# Mutating a nanobody against a Rhodobacterales DUF3168 protein

Target, a DUF3168 domain-containing protein from Rhodobacterales: MLGIKGYIMSLTAGQQAMIARIINMPGRPNLVLPAGPAADCPRYVVQEAGGAQRTVGLDGHTDSTPEIIVRVETNTKYSVENAELVAALVALFRPGDRFDGVTIIDAPLPRPALPTTRGIYAVPIRIRGQYSF

Starting nanobody (VHH): QVQLVESGGGLVQAGGSLRLSCAASGSTSNILIMGWYRQAPGKQREVVATSWLTGLTLYADSVKGRFTISRDNDKNTVDLQMNNLKPEDTADYYCRAFVVSSTGVVKPYWGQGTQVTVSS

Folding the sequences together gives this model.
Amino acid sequence: MLGIKGYIMSLTAGQQAMIARIINMPGRPNLVLPAGPAADCPRYVVQEAGGAQRTVGLDGHTDSTPEIIVRVETNTKYSVENAELVAALVALFRPGDRFDGVTIIDAPLPRPALPTTRGIYAVPIRIRGQYSF
Amino acid sequence: QVQLVESGGGLVQAGGSLRLSCAASGSTSNILIMGWYRQAPGKQREVVATSWLTGLTLYADSVKGRFTISRDNDKNTVDLQMNNLKPEDTADYYCRAFVVSSTGVVKPYWGQGTQVTVSS
Repeated sequence: MLGIKGYIMSLTAGQQAMIARIINMPGRPNLVLPAGPAADCPRYVVQEAGGAQRTVGLDGHTDSTPEIIVRVETNTKYSVENAELVAALVALFRPGDRFDGVTIIDAPLPRPALPTTRGIYAVPIRIRGQYSF
Repeated sequence: QVQLVESGGGLVQAGGSLRLSCAASGSTSNILIMGWYRQAPGKQREVVATSWLTGLTLYADSVKGRFTISRDNDKNTVDLQMNNLKPEDTADYYCRAFVVSSTGVVKPYWGQGTQVTVSS
């Protein structure tokens, strides 16, 4: 079972750069990495990369197309707030943005809201880039 | 729950060097990132360099090649070696740590800062 440290050590450089950009975002809500119970809303929750496959570089040690999925989670009563927090993430990773070896090619992709559970309104967002080392 | 104590600031002539040090104490088991930020008079605070638990280091473009960040995960210290200092490096320098709680929440902590003045 992967704990917090195991998750952190599994991140590629591109994923770390994208997460660092969110960490330093002014005015951001609580940021949660995989493991343990969620913090109070509003929050950004980084999901583990789902499934098996990641694109790796020619040497097998880097990910040239890093991707993270972030759930934007708010109380159901504040769904307008959720849309604003989604928009802030989209604006943080616009096509053409370059940072820490990452280039954003496609705008982040918000996905349909997840079924409401325990009063939480959640919108997953895929953020994907190209990483040059 | 986490306290950060900086040291090493001071007055130095252009072209000189300084080494800043930061020690973290308290609930330090999961410090994801330790780093250095600076704020010059009249400007917003900006990142200078960060060191991830993974060993990844990231630098602001303005300091690449001149500054080196190093981190000791056993002592929970982070140092910033600043070489070839320029007057535009004059600022208050702040240590920052991002700590992952047992619930996975990333929480920031700041030190009180140390002043670096680079005279021409």

The site combined a helical surface of the target, including I4, I8, Q16, I19, A20, I23 and N24, with a strand and loop running from N30 to A39. In the starting design, the binder's CDR1 and CDR2 lay against the helical surface, while CDR3 reached across to form backbone hydrogen bonds with target L31 and L33.

All structures, and every gain, loss or lack of change described here, were computed rather than measured. Residues are numbered sequentially along each chain, not by an antibody scheme. Each round mutated the template, meaning the best nanobody design up to that point.

## Round 1: L56->V

With L56->V in CDR2, the nanobody was expected to be a weaker binder. The leucine had rested against target Q16, and the shorter, beta-branched valine may have reached it less well. The variant could not be placed reliably on the target, so its contacts were unknown. L56 stayed.

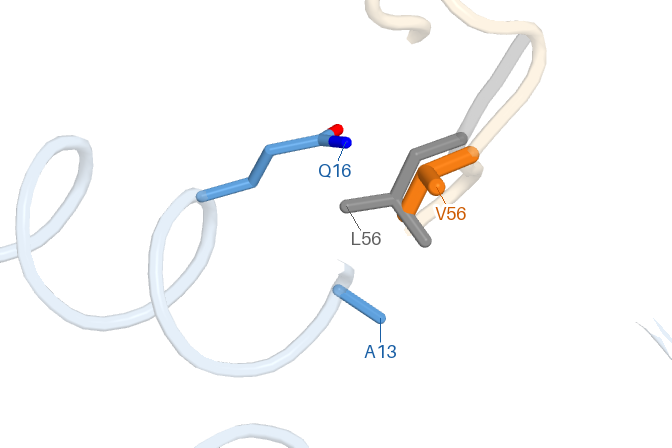
L56->V beside target A13 and Q16, with the old side chain in gray, the new one in orange and target residues in blue. Each close-up shows one of several predicted models, with close polar atoms joined by dashes; the discussion ignores those that don't recur across predictions.

## Round 2: G104->R

G104->R in CDR3 was expected to make a stronger binder, and the variant became the template. Glycine had offered only a backbone hydrogen bond to target L33. Arginine kept that bond, lay against target I4, L33, A35 and G36, and hydrogen-bonded to the backbone of P34 and A35. Its long chain and polar tip plausibly suited a loop with exposed carbonyls. Binder L56, V100 and V106 also gained contacts with target A13, L33 and I23, respectively.

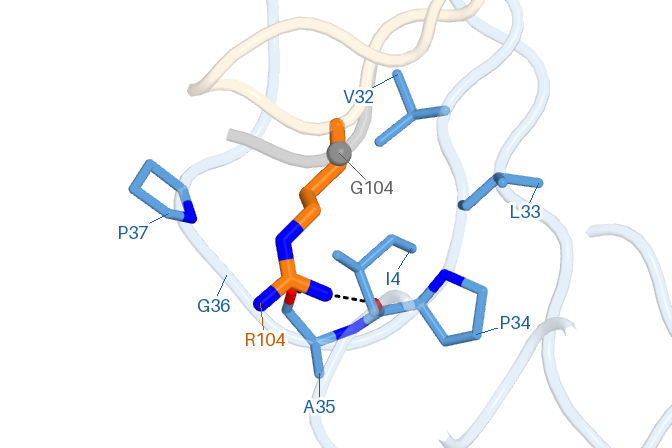
G104->R with target I4 and the stretch from V32 to P37.

## Round 3: L32->V, L58->Q, T103->Y

A variant combining L32->V in CDR1, L58->Q in CDR2 and T103->Y in CDR3 was expected to be a much weaker binder and was dropped. In the template, L32 contacted target I8, L58 contacted target D100, and T103 grazed target V32, P37 and A39. The variant gave no dependable model of the complex, and the loss could not be assigned to one mutation.

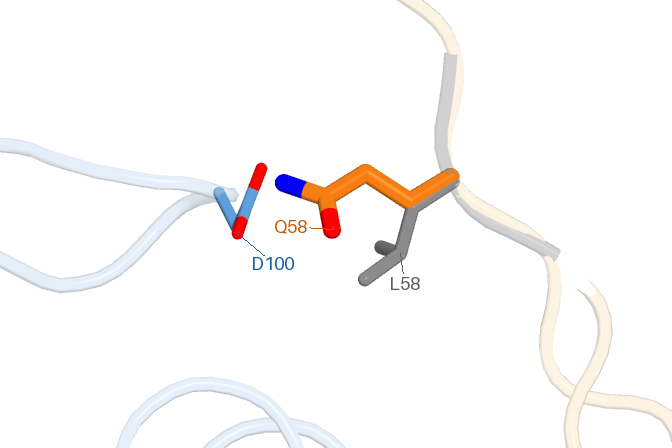
L58->Q near target D100, with the variant laid onto the earlier design's pose.

## Round 4: L32->V

On its own, L32->V was expected to give a weaker binder, so L32 remained. Its binding geometry was uncertain, but valine may have been too short to replace leucine against target I8. The loss was smaller than in round 3, suggesting that this mutation explained only part of that result.

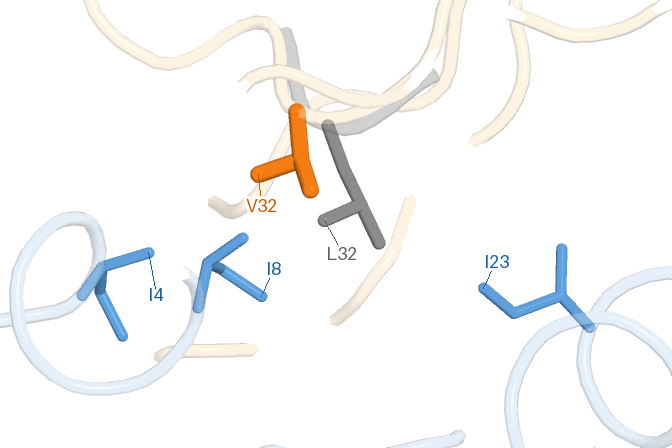
L32->V with target I4, I8 and I23.

## Round 5: F98->D

After F98->D in CDR3, the design was expected to be a much stronger binder, and it became the template. Phenylalanine had packed against target I23, whereas aspartate only brushed it. Giving up a hydrophobic contact did not explain such a gain. One possibility was that removing the bulky ring let CDR3 settle better against the target.

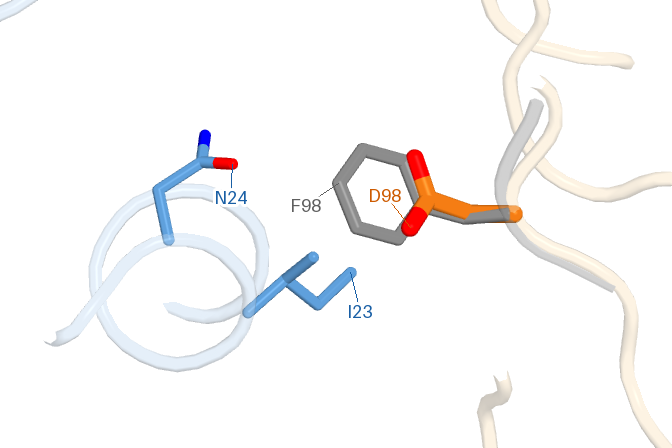
F98->D beside target I23 and N24.

## Round 6: L58->Q, D98->F, R104->G

Together, L58->Q and the reversions D98->F and R104->G were expected to produce a weaker binder, and none was kept. Q58 hydrogen-bonded to target D100 and F98 returned to target I23, while G104 held only the backbone bond to target L33. Elsewhere, binder S29 and R96 lost hydrogen bonds to target K5 and N24, and binder V105 lost contact with target N30. This round alone could not separate the mutations' effects.

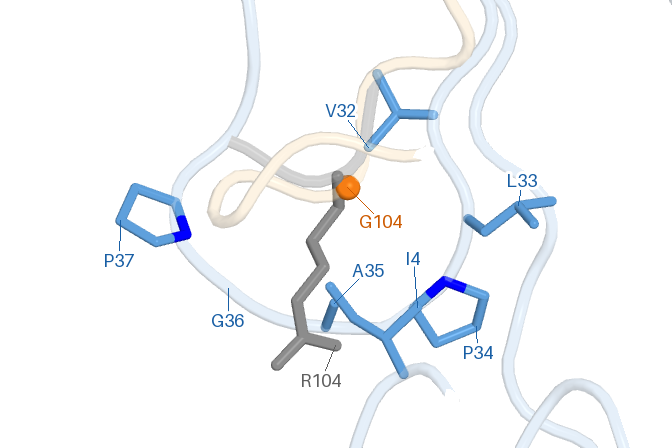
R104->G with target I4 and residues V32 to P37.

## Round 7: R104->G

With R104->G alone, the nanobody was expected to be about as strong a binder as the template, which kept R104. The arginine's side-chain contacts with target I4 and the L33 to G36 loop disappeared, as did the contact of binder V105 with target N30, but the backbone bond to target L33 survived. The advantage seen in round 2 therefore seemed to depend on context, fading once D98 was present.

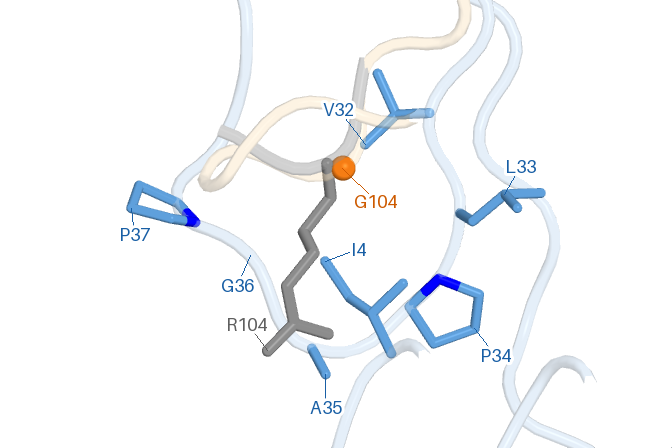
R104->G beside target I4, L33, P34, A35 and G36.

## Round 8: T54->S

The CDR2 mutation T54->S was expected to yield a weaker binder and was set aside. Serine preserved the hydrogen bond to target Q16 but lost threonine's packing against target I8, M9 and Q16, which suggested that the methyl group mattered. Binder L56 and V105 also lost contact with target A13 and A39, although binder N30 gained one with target I4.

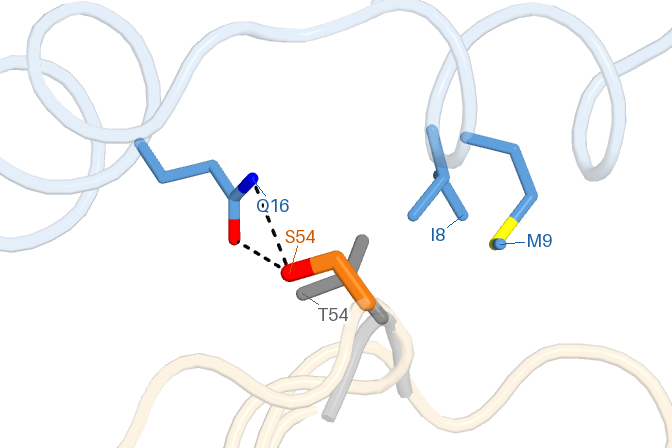
T54->S among target I8, M9 and Q16.

## Round 9: R96->F

R96->F in CDR3 left a design expected to be a much weaker binder, so R96 stayed. Arginine had hydrogen-bonded to target N24, which a phenylalanine side chain could not do. Losing that bond or having to fit a rigid ring may have been responsible, but the variant's position on the target was too uncertain to tell.

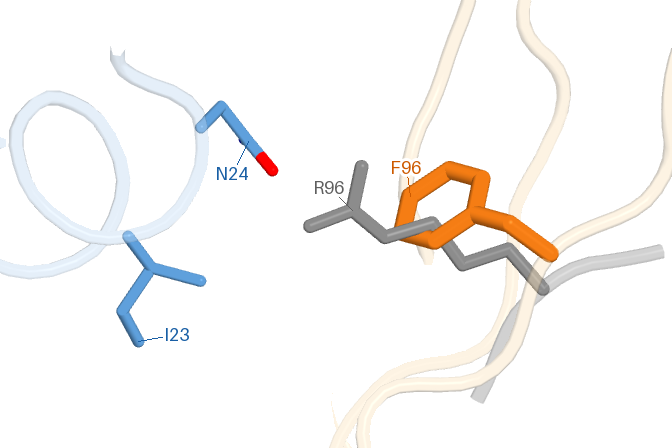
R96->F near target I23 and N24.

## Round 10: L58->Q

Carrying only L58->Q, the next variant was expected to be a stronger binder and became the template. Both side chains lay against target D100, and a polar amide was probably a better neighbor for that carboxylate than leucine. Binder T103 gained contact with target A39, while framework Y37 lost its hydrogen bond to target N24. Taken with round 7, this pointed to D98->F as the likely cause of the loss in round 6.

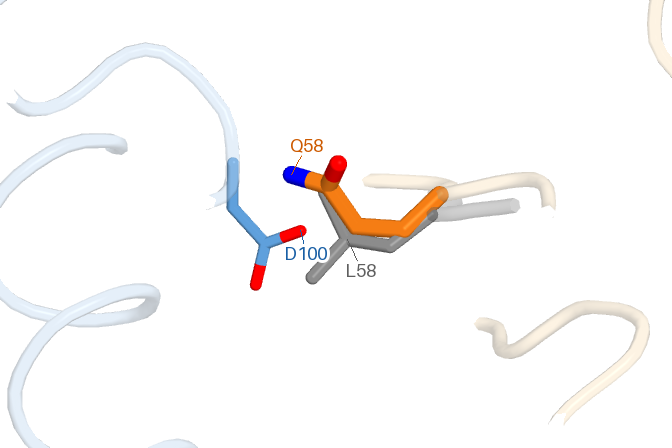
L58->Q beside target D100.

## Round 11: W52->F, L53->I, R104->G

Combining W52->F and L53->I in CDR2 with R104->G was expected to make a much weaker binder, and the template stood. The smaller F52 ring kept target Q16 and A20 but no longer reached I19. I53 only skimmed target I8 and M9, where leucine had sat against I8, and G104 retained just its backbone bond. Several other CDR3 contacts vanished, although binder I33 picked up target A20. Since R104->G had been neutral in round 7, the CDR2 mutations were the likelier cause, but neither was tested alone.

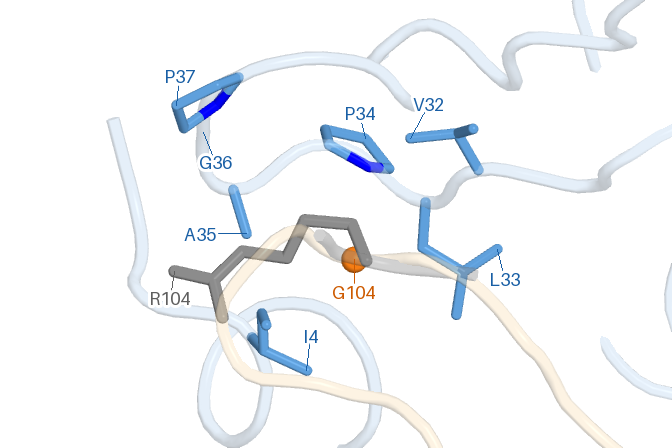
R104->G with target I4 and the V32 to P37 segment.

## Round 12: S29->D, L53->F, R104->N

The variant with S29->D in CDR1, L53->F and R104->N was expected to be a much weaker binder and was discarded. D29 made a backbone hydrogen bond to target K5, and F53 spread across target K5, I8 and M9. N104 hydrogen-bonded to the target loop but packed only against G36. Meanwhile, binder T54 lost its packing with target I8 and Q16. The larger F53 may have displaced its neighbor, though no mutation was isolated.

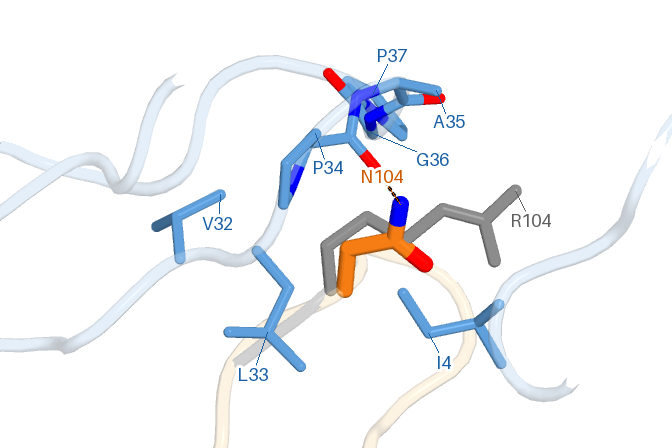
R104->N with target I4 and residues V32 to P37.

## Round 13: S102->E

S102->E in CDR3 was expected to result in a weaker binder and was not adopted. Serine had lightly touched target P37, whereas glutamate found no lasting partner, and binder T103 lost contact with target A39. These small changes offered only a partial explanation.

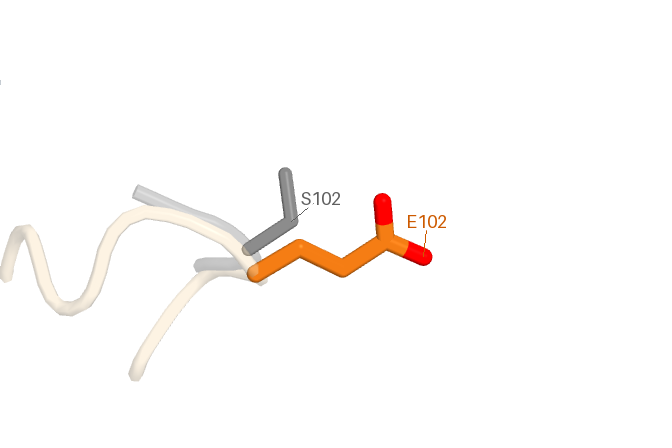
S102->E, with no target residue close enough to be drawn.

## Round 14: T57->L

With T57->L in CDR2, the design was expected to be neither a stronger nor a weaker binder, and T57 stayed. Neither residue made a persistent contact with the target, which fitted the neutral result. Binder R104 gained a hydrogen bond to the backbone of target P34, while binder T103 lost contact with target A39.

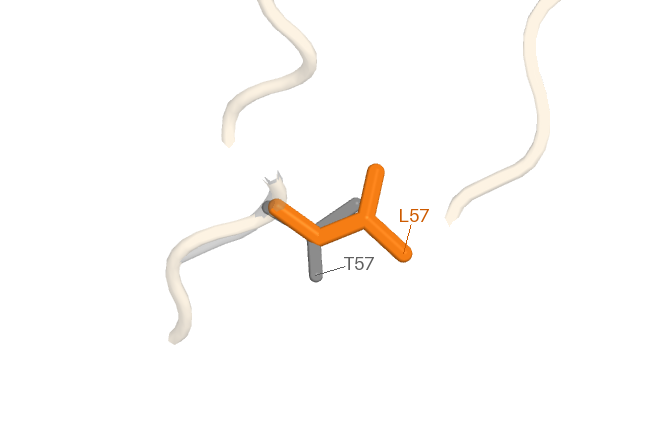
T57->L, with no target residue near enough to appear.

## Round 15: T28->I, S102->E, T103->Q

T28->I in CDR1, together with S102->E and T103->Q, was expected to give a stronger binder, and all three entered the template. The contacts did not account for this. Position 28 had no steady target partner before or after, E102 grazed target P37 as serine had, and Q103 traded packing against target A39 for glancing contact with V32 and P37. Because S102->E alone had been unfavorable, the gain presumably came from one of the other mutations or from the combination.

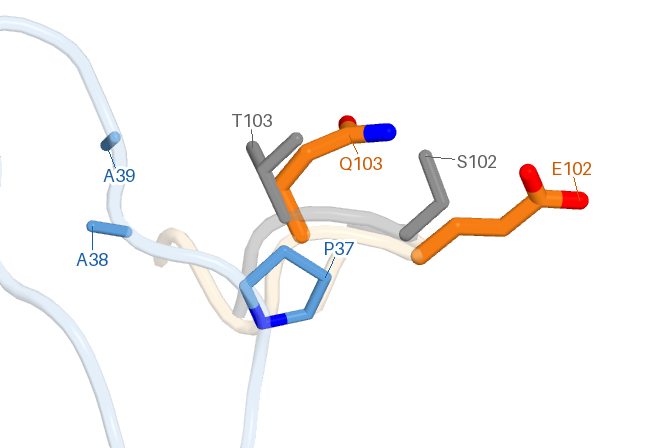
T103->Q and S102->E near target P37, A38 and A39.

## Round 16: V105->Y

Following V105->Y in CDR3, the nanobody was expected to be a weaker binder, so V105 was retained. Valine had rested on target N30, whereas tyrosine contacted target V32 and A39 instead. A compact, beta-branched residue may have better suited this stretch, where both neighbors paired with the target backbone.

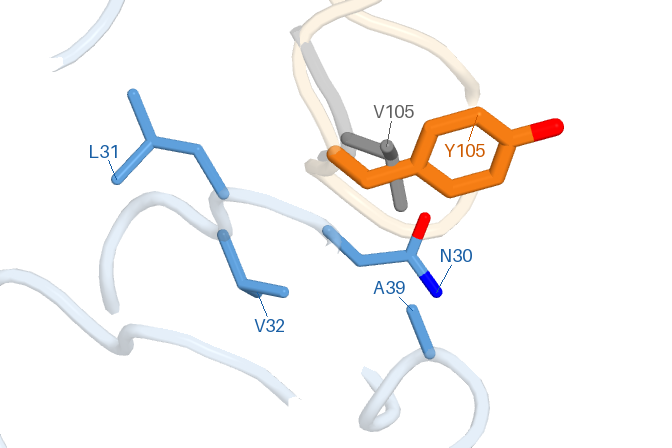
V105->Y with target N30, L31, V32 and A39.

## The final design and what the target favors

The best design came from round 15: QVQLVESGGGLVQAGGSLRLSCAASGSISNILIMGWYRQAPGKQREVVATSWLTGLTQYADSVKGRFTISRDNDKNTVDLQMNNLKPEDTADYYCRADVVSEQRVVKPYWGQGTQVTVSS

It carried T28->I, L58->Q, F98->D, S102->E, T103->Q and G104->R. It was expected to be a much stronger binder than the starting nanobody, and its interface was predicted with confidence.

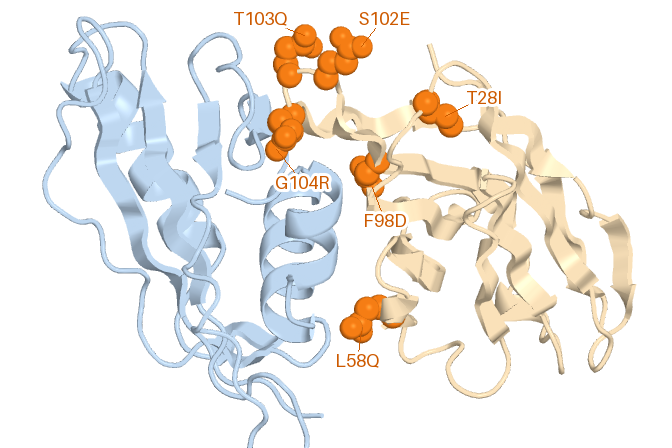
The final complex, with the target in pale blue, the binder in pale orange and the side chains that differ from the start as orange spheres.

On the helical surface, the predictions favored hydrophobic side chains with enough reach: binder L32 and L53 against target I8, W52 across target Q16, I19 and A20, and L56 against target A13 and Q16. The support for W52 and L53 came only from combined mutations. Binder position 54 favored threonine, which both packed and hydrogen-bonded to target Q16. Polar partners were preferred elsewhere, with binder R96 at target N24 and Q58 at target D100. At position 98, aspartate in place of phenylalanine gave the largest predicted gain, for reasons the contacts left unclear.

Along the target's strand and loop, the modelled interface rested on backbone bonds from binder positions 104 and 106 to target L33 and L31, supported by packing from binder V100, V105 and V106. Arginine at 104 helped early but was dispensable in a later template, so extra contacts did not guarantee a predicted gain. The predictions argued against shortening L32, T54 or L56, against the aromatic residues tried at 96, 98 and 105, and against introducing E102 on its own.